Researcher: The surface this nanobody covers is a patch of helix and neighbouring loops on a glutaredoxin-related protein from unclassified Caudoviricetes.

The target is: MFKIYGRNGCSSCVQAKALLESKGIPLEYLSIGKDYDLQKFMSFNPSHKTFPLITRVVEGVEKYVGGLTELKEILK

The starting binder is: EVQLQESGGGLVQAGGSLRLSCAASGRSISDSPVGWFRQAPGKEREFVAEISGSGDRTYYADSVKGRFTISRDNAKNTVYLQMNSLKPEDTAVYYCAAVSYDENGGLYWGQGTQVTVSS

Folding the sequences together gives this model.
């Protein structure tokens, strides 16, 4: 399962969601300020400055993936 | 584009107070959550405090709760961190961060301001 940490007005966030949905892959879409805060965003990779930030949950462990580009690489 | 500038750091004795400012330019940050983070030498950057875009929700790390207060003045496009009862372990470079919601927006960091608390 993937988690998409997004924001309002983010076309790359919408693209990441659509990509996972098109492949039938389970996802959770989260919006900053509504579903999570800046503290959570920063907890994964302090160098990650773009939206979306994507993680993968494997055996109950959430692991950092990256942004849209990194997601595309995983799913190719 | 958003530029963030921290100010208000300096040297202070334990038990003292400082007020940090995070002033934004280029775009308004009035609808953005804004956070303060700090990094001590040889340590990872850690969360300190965060204020919601509306200002009605605030969050604090356990280590600073009750001593630090985050606030915002949207008319001045500025977020503040009032730091009271300072301890030597509060010594760090303090950074603010904000989110831009425009099409190409993302996360923006300031350059940092040094806070040094002497024992």
């Amino acid at each position: 399962m993937f988690k998409i940490y997004g924001r309002n007005g983010c076309s790359s966030c919408v693209q990441a969601k659509a990509l996972l949905e098109s492949k039938g892959i389970p996802l959770e879409y989260l919006s900053i300020g509504k579903d999570y805060d800046l503290q959570k965003f920063m907890s994964f990779n302090p160098s990650h400055k773009t939206f979306p930030l994507i993680t993968r949950v494997v055996e109950g462990v959430e692991k950092y993936v990256g942004g849209l580009t990194e997601l595309k690489e995983i799913l190719k | 584009e958003v530029q963030l500038q921290e100010s208000g750091g300096g040297l202070v004795q334990a038990g003292g107070s400082l007020r940090l400012s995070c002033a934004a330019s280029g775009r308004s940050i009035s609808d953005s959550p804004v956070g303060w983070f700090r990094q001590a030498p040889g340590k990872e950057r850690e969360f300190v405090a965060e204020i919601s875009g509306s200002g009605d929700r605030t969050y604090y790390a356990d280590s600073v709760k009750g001593r630090f207060t985050i606030s915002r003045d949207n008319a001045k496009n500025t977020v503040y961190l009032q730091m009271n009862s300072l301890k030597p372990e509060d010594t760090a470079v303090y950074y603010c961060a904000a989110v831009s919601y425009d099409e190409n927006g993302g996360l923006y960091w300031g350059q940092g301001t040094q806070v040094t608390v002497s024992s």

How do they meet?

Modeller: The target offers hydrophobic Ile32, Leu38, Phe41, Met42 and Phe51, alongside polar Arg7, Asp37, Gln39 and Lys49. Numbering is sequential along each chain, not by antibody convention. Every complex here is a computed model, so structures and outcomes alike are predictions rather than measurements. Each candidate carries one swap in the binder and is compared with the template, the best design so far.

Researcher: In CDR3, Leu107 rests against the target's Phe41, Met42 and Lys49, with a backbone hydrogen bond to Lys49. Any binding benefit from L107I?

Modeller: Yes, a predicted benefit, and it enters the template. Isoleucine keeps those contacts and adds target Leu38 and Phe51. Branching nearer the backbone probably fits this hydrophobic patch better.

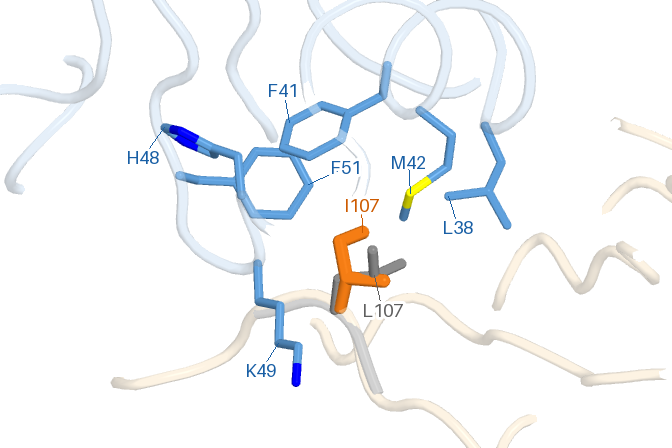
L107I, with the old side chain in gray, the new in orange, and target Leu38, Phe41, Met42, Lys49 and Phe51 in blue. In every panel, a dashed line is a polar contact in that particular model; the description keeps to bonds found in a majority of the models.

Researcher: Val99 in CDR3 lies against target Ile32 and Phe51. Should V99N be considered a downgrade?

Modeller: Yes, a large predicted downgrade. The candidate has no reliable modelled placement, so its contacts can't be read. A polar amide is plausibly unwelcome between hydrophobic groups.

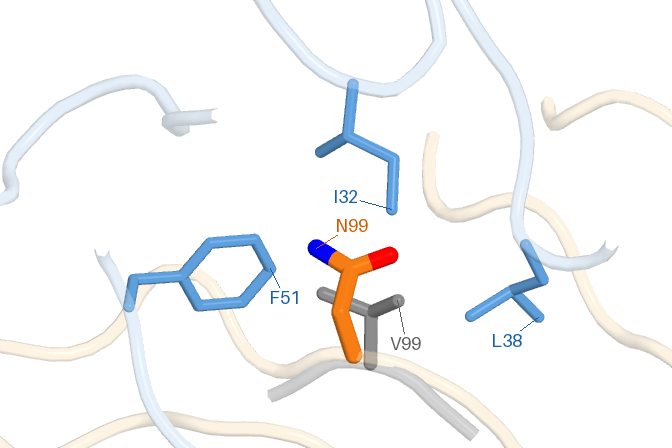
V99N beside target Ile32, Leu38 and Phe51.

Researcher: Consider P33Q in CDR1, where proline only grazes target Leu38. Does it raise, lower or preserve binding?

Modeller: It is predicted to raise it, and the template takes Gln33. Glutamine merely brushes target Ile32, Gly33 and Leu38, so the contacts don't explain the gain.

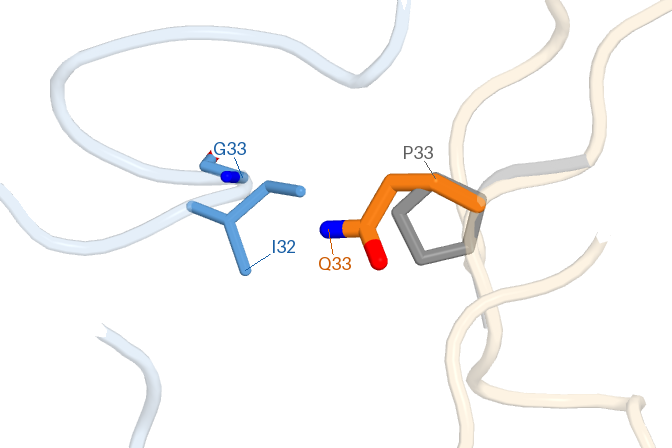
P33Q near target Ile32 and Gly33.

Researcher: The binder's Ile107 contacts target Leu38, Phe41, Met42, Lys49 and Phe51. Any benefit from I107V?

Modeller: No predicted benefit, no harm. Valine keeps the same partners and backbone bond, suggesting that the shared branching matters more than the extra carbon. Isoleucine stays.

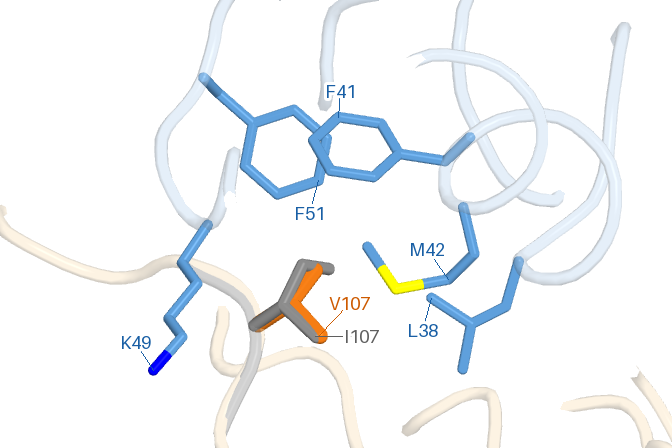
I107V among target Leu38, Phe41, Met42, Lys49 and Phe51.

Researcher: Gly105 in CDR3 skims target Arg7 and Phe51. Is G105E a downgrade?

Modeller: Yes, a computed downgrade. Glutamate also just skims them, forming no salt bridge, and the binder's Glu103 loses its backbone hydrogen bond to target Arg7. A side chain here may disturb the loop.

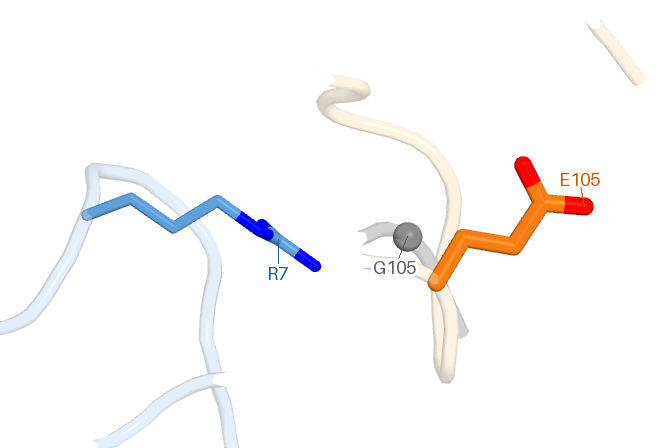
G105E near target Arg7.

Researcher: Take V99A, which trims the valine lying against target Ile32 and Phe51. What happens to binding?

Modeller: Predicted binding drops sharply. Alanine hardly reaches target Ile32, Leu38 and Phe51, probably leaving a gap. A new hydrogen bond from binder Gln33 to target Asp37 doesn't make up for it.

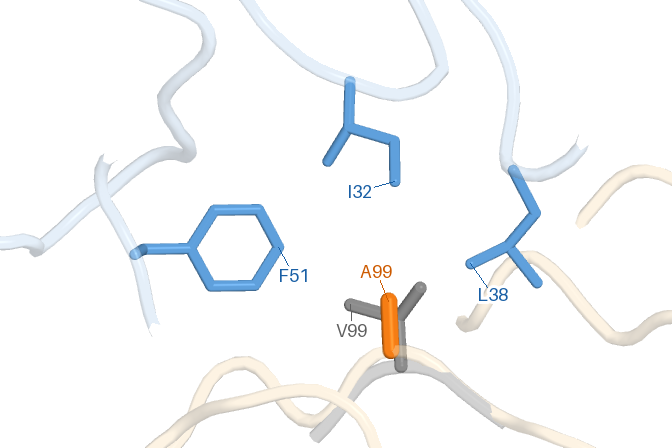
V99A beside target Ile32, Leu38 and Phe51.

Researcher: Glu50 in CDR2 sits against target Asp37 and Leu38 and hydrogen-bonds to the backbone of Leu38 and Gln39, though Asp37 shares its negative charge. Any benefit from E50P?

Modeller: None. It's a severe predicted liability. Proline makes no lasting target contact, although binder Gln33 gains contacts with target Asp37 and Leu38. Losing glutamate's hydrogen bonds is the likely cost.

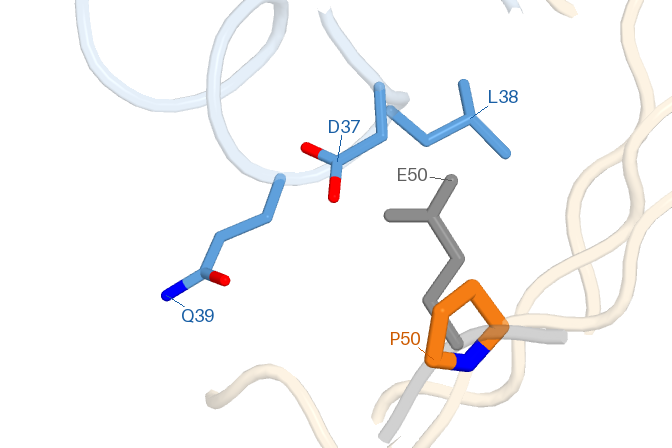
E50P facing target Asp37, Leu38 and Gln39.

Researcher: G105S adds a small side chain where glycine lightly meets target Arg7 and Phe51. Does that count as a downgrade?

Modeller: Yes, in the predictions. Serine's contacts are just as faint and offer no explanation. Perhaps the loop needs backbone angles that glycine adopts most easily.

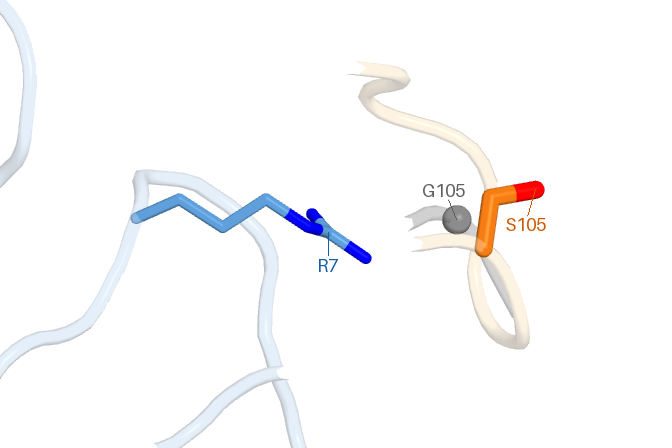
G105S near target Arg7.

Researcher: Tyr101 in CDR3 leans on target Arg7 and Ile32, and its backbone hydrogen-bonds to Arg7. Does Y101I raise, lower or preserve binding?

Modeller: It lowers modelled binding greatly. Only a glancing contact with Arg7 remains. A branched aliphatic group probably can't replace a flat ring lying along arginine.

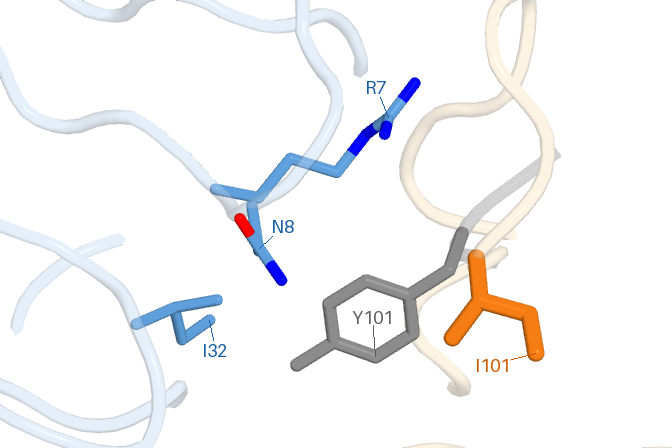
Y101I beside target Arg7, Asn8 and Ile32.

Researcher: Y101H puts a different ring where tyrosine meets target Arg7 and Ile32. Any benefit?

Modeller: None. It's a predicted liability. Histidine only brushes both, and the backbone bond is gone. The loss is milder than with isoleucine, hinting that a smaller ring is a partial substitute.

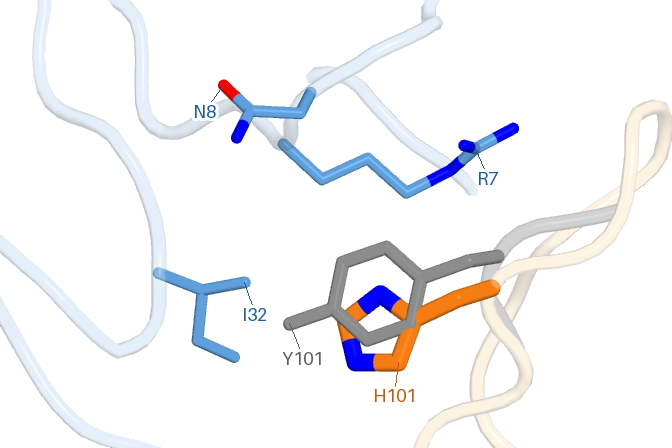
Y101H beside target Arg7, Asn8 and Ile32.

Researcher: E50S shortens the side chain that bonds to the target backbone at Leu38 and Gln39. Is this candidate a downgrade?

Modeller: Yes, a steep computed downgrade. Serine holds no stable contact with the target and is presumably too short. Binder Gln33 picks up target Asp37 and a bond to the Leu38 backbone, without rescuing it.

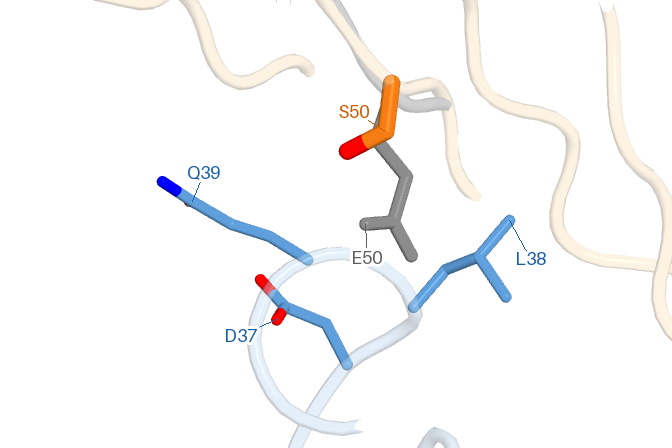
E50S facing target Asp37, Leu38 and Gln39.

Researcher: Consider E50Q, which keeps glutamate's length but removes its charge beside target Asp37. Which way does binding go?

Modeller: Far down, by prediction. Yet glutamine keeps the Asp37 contact and the hydrogen bonds to target Leu38 and Gln39. It stops packing against Leu38, which binder Gln33 and Val99 now do. My inference is that a charged carboxylate binds those backbone NH groups more strongly, outweighing the repulsion from Asp37.

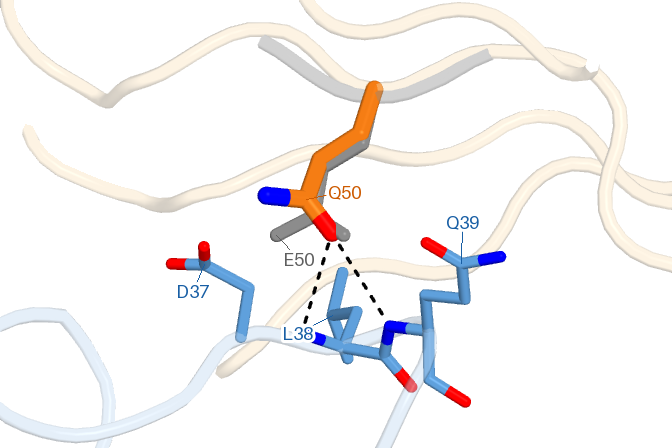
E50Q facing target Asp37, Leu38 and Gln39.

Researcher: Tyr59 in CDR2 scarcely reaches target Asp37. Any benefit from Y59I?

Modeller: Yes, a predicted benefit, so Ile59 joins Gln33 and Ile107 in the template. Isoleucine settles against Asp37. Its side chain can't hydrogen-bond, so the gain probably comes from shape.

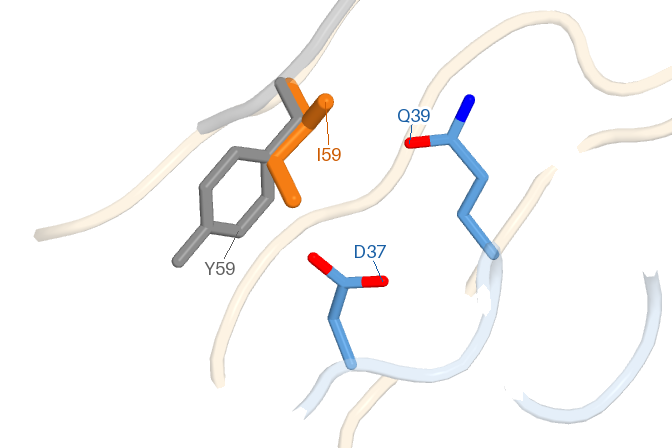
Y59I near target Asp37 and Gln39.

Researcher: On this template, Gly105 still skims target Arg7 and Phe51. Should G105E be considered a downgrade here?

Modeller: Yes, again a predicted downgrade. Glutamate engages neither firmly, though binder Ser100 gains a backbone hydrogen bond to target Arg7. That fits a preference for glycine's flexibility.

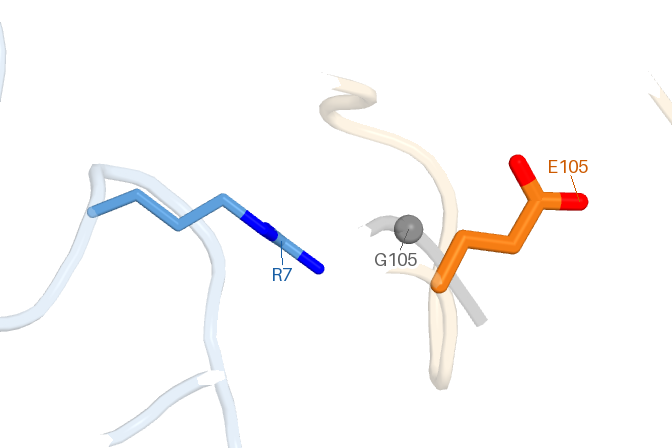
G105E on the Ile59 template, near target Arg7.

Researcher: Its CDR3 neighbour Gly106 grazes target Lys49 and Phe51. Does G106I raise, lower or preserve binding?

Modeller: It lowers expected binding. Isoleucine only grazes the same pair. Binder Gly105 gains a backbone bond with target Phe51, but binder Ile107 loses its packing against target Met42 and Lys49, so the bulk may unseat it.

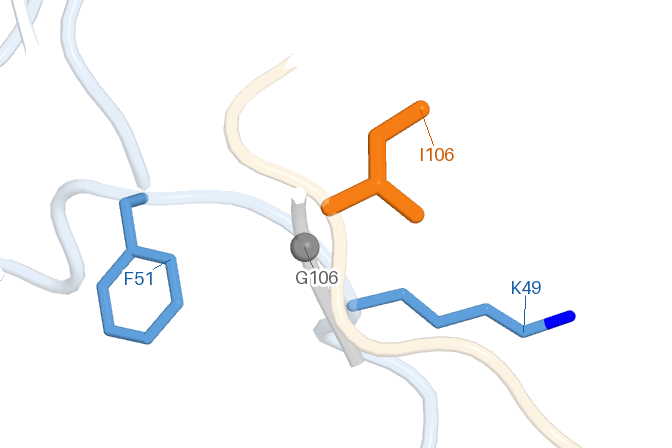
G106I beside target Lys49 and Phe51.

Researcher: Any benefit from G106P, at that same glycine by target Lys49 and Phe51?

Modeller: None. It's a major predicted liability. Proline brushes target Lys49 and Thr50, and binder Asn104 gains a bond to the backbone of target Ser12. Binder Ile107 again loses its packing against Met42 and Lys49, and proline's rigidity may distort the loop further.

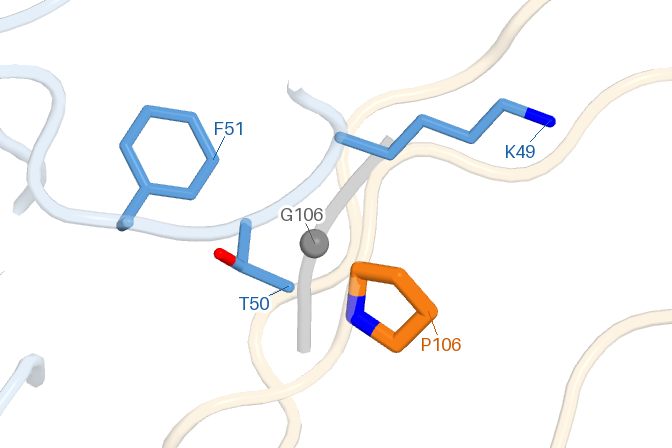
G106P beside target Lys49, Thr50 and Phe51.

Researcher: E50Y puts a ring where glutamate meets target Asp37, Leu38 and Gln39. Is that a downgrade?

Modeller: Yes, a large one in the predictions. Tyrosine lies against Asp37 and Leu38 but lacks the backbone bonds. Its bulk may also explain why binder Phe37 loses target Leu38 and binder Ile59 loses target Asp37. New contacts from binder Gln33, Tyr101 and Glu103 don't compensate.

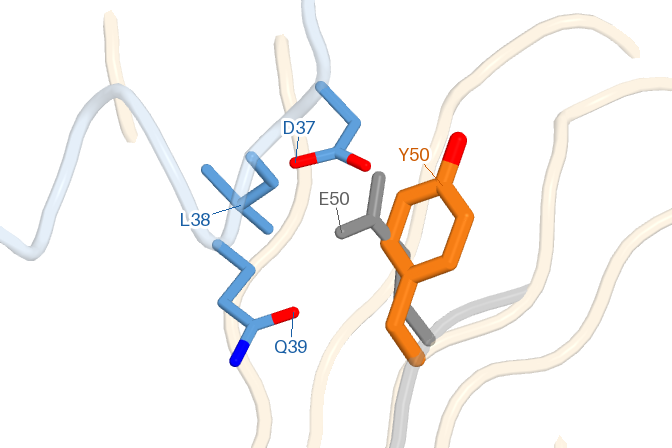
E50Y facing target Asp37, Leu38 and Gln39.

Researcher: Consider V99T, with valine now resting on target Phe51. Does binding rise, fall or hold?

Modeller: It is predicted to fall. Threonine only lightly meets target Ile32, Leu38 and Phe51. It has valine's shape with a hydroxyl replacing a methyl, which suggests that this spot needs hydrophobicity as well as fit.

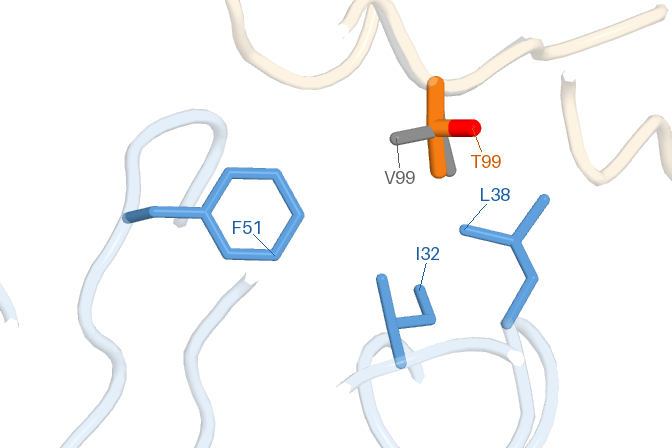
V99T beside target Ile32, Leu38 and Phe51.

Researcher: Binder Ile107 spans target Leu38, Phe41, Met42, Lys49 and Phe51. Any benefit from I107F?

Modeller: None. It's a serious computed liability. Phenylalanine keeps those partners and the backbone bond, and binder Ser100 gains a backbone bond to target Arg7. The contacts don't explain the loss, though the ring may be too bulky.

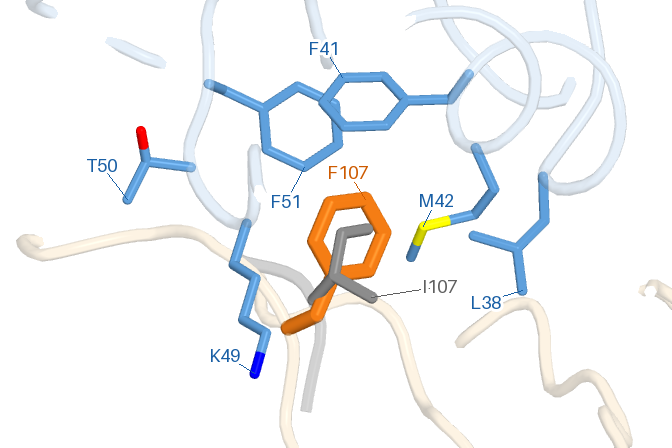
I107F among target Leu38, Phe41, Met42, Lys49 and Phe51.

Researcher: Which design is best overall?

Modeller: The one carrying P33Q, Y59I and L107I. It is predicted to bind far better than the start, with a confidently modelled interface.

Its sequence is: EVQLQESGGGLVQAGGSLRLSCAASGRSISDSQVGWFRQAPGKEREFVAEISGSGDRTIYADSVKGRFTISRDNAKNTVYLQMNSLKPEDTAVYYCAAVSYDENGGIYWGQGTQVTVSS

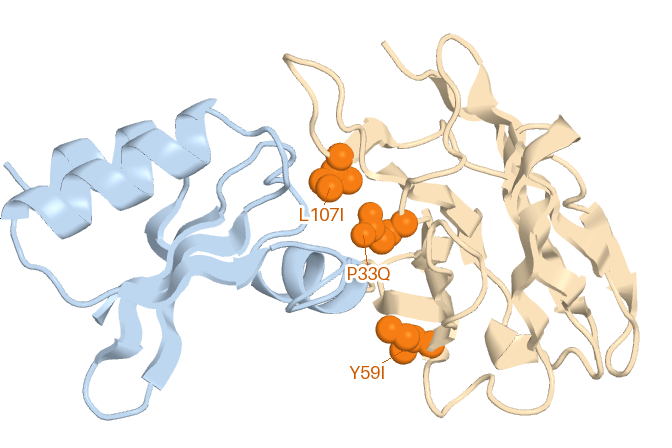
The whole final complex, with the target pale blue, the binder pale orange, and the side chains changed by P33Q, Y59I and L107I as orange spheres.

Researcher: What does this target want from a binder?

Modeller: The predictions favor compact, branched hydrophobic side chains on its nonpolar patch: valine at binder position 99, and isoleucine or valine at 107. They favor Glu50 for the target backbone at Leu38 and Gln39, despite the nearby like charge, and Tyr101 against target Arg7. Binder Ile59 helps beside target Asp37, and binder Gln33 helps for less clear reasons.

In the final model, binder Arg57 forms a salt bridge with target Asp37, while framework Phe37, Phe47 and Trp109 cover target Leu38, Gln39, Met42 and Lys49, though no swap tests those binder residues.

The predictions argue against replacing the binder's Gly105, Gly106 or Tyr101, shrinking position 99 or making it polar, putting a large ring at 107, and giving up the carboxylate at 50.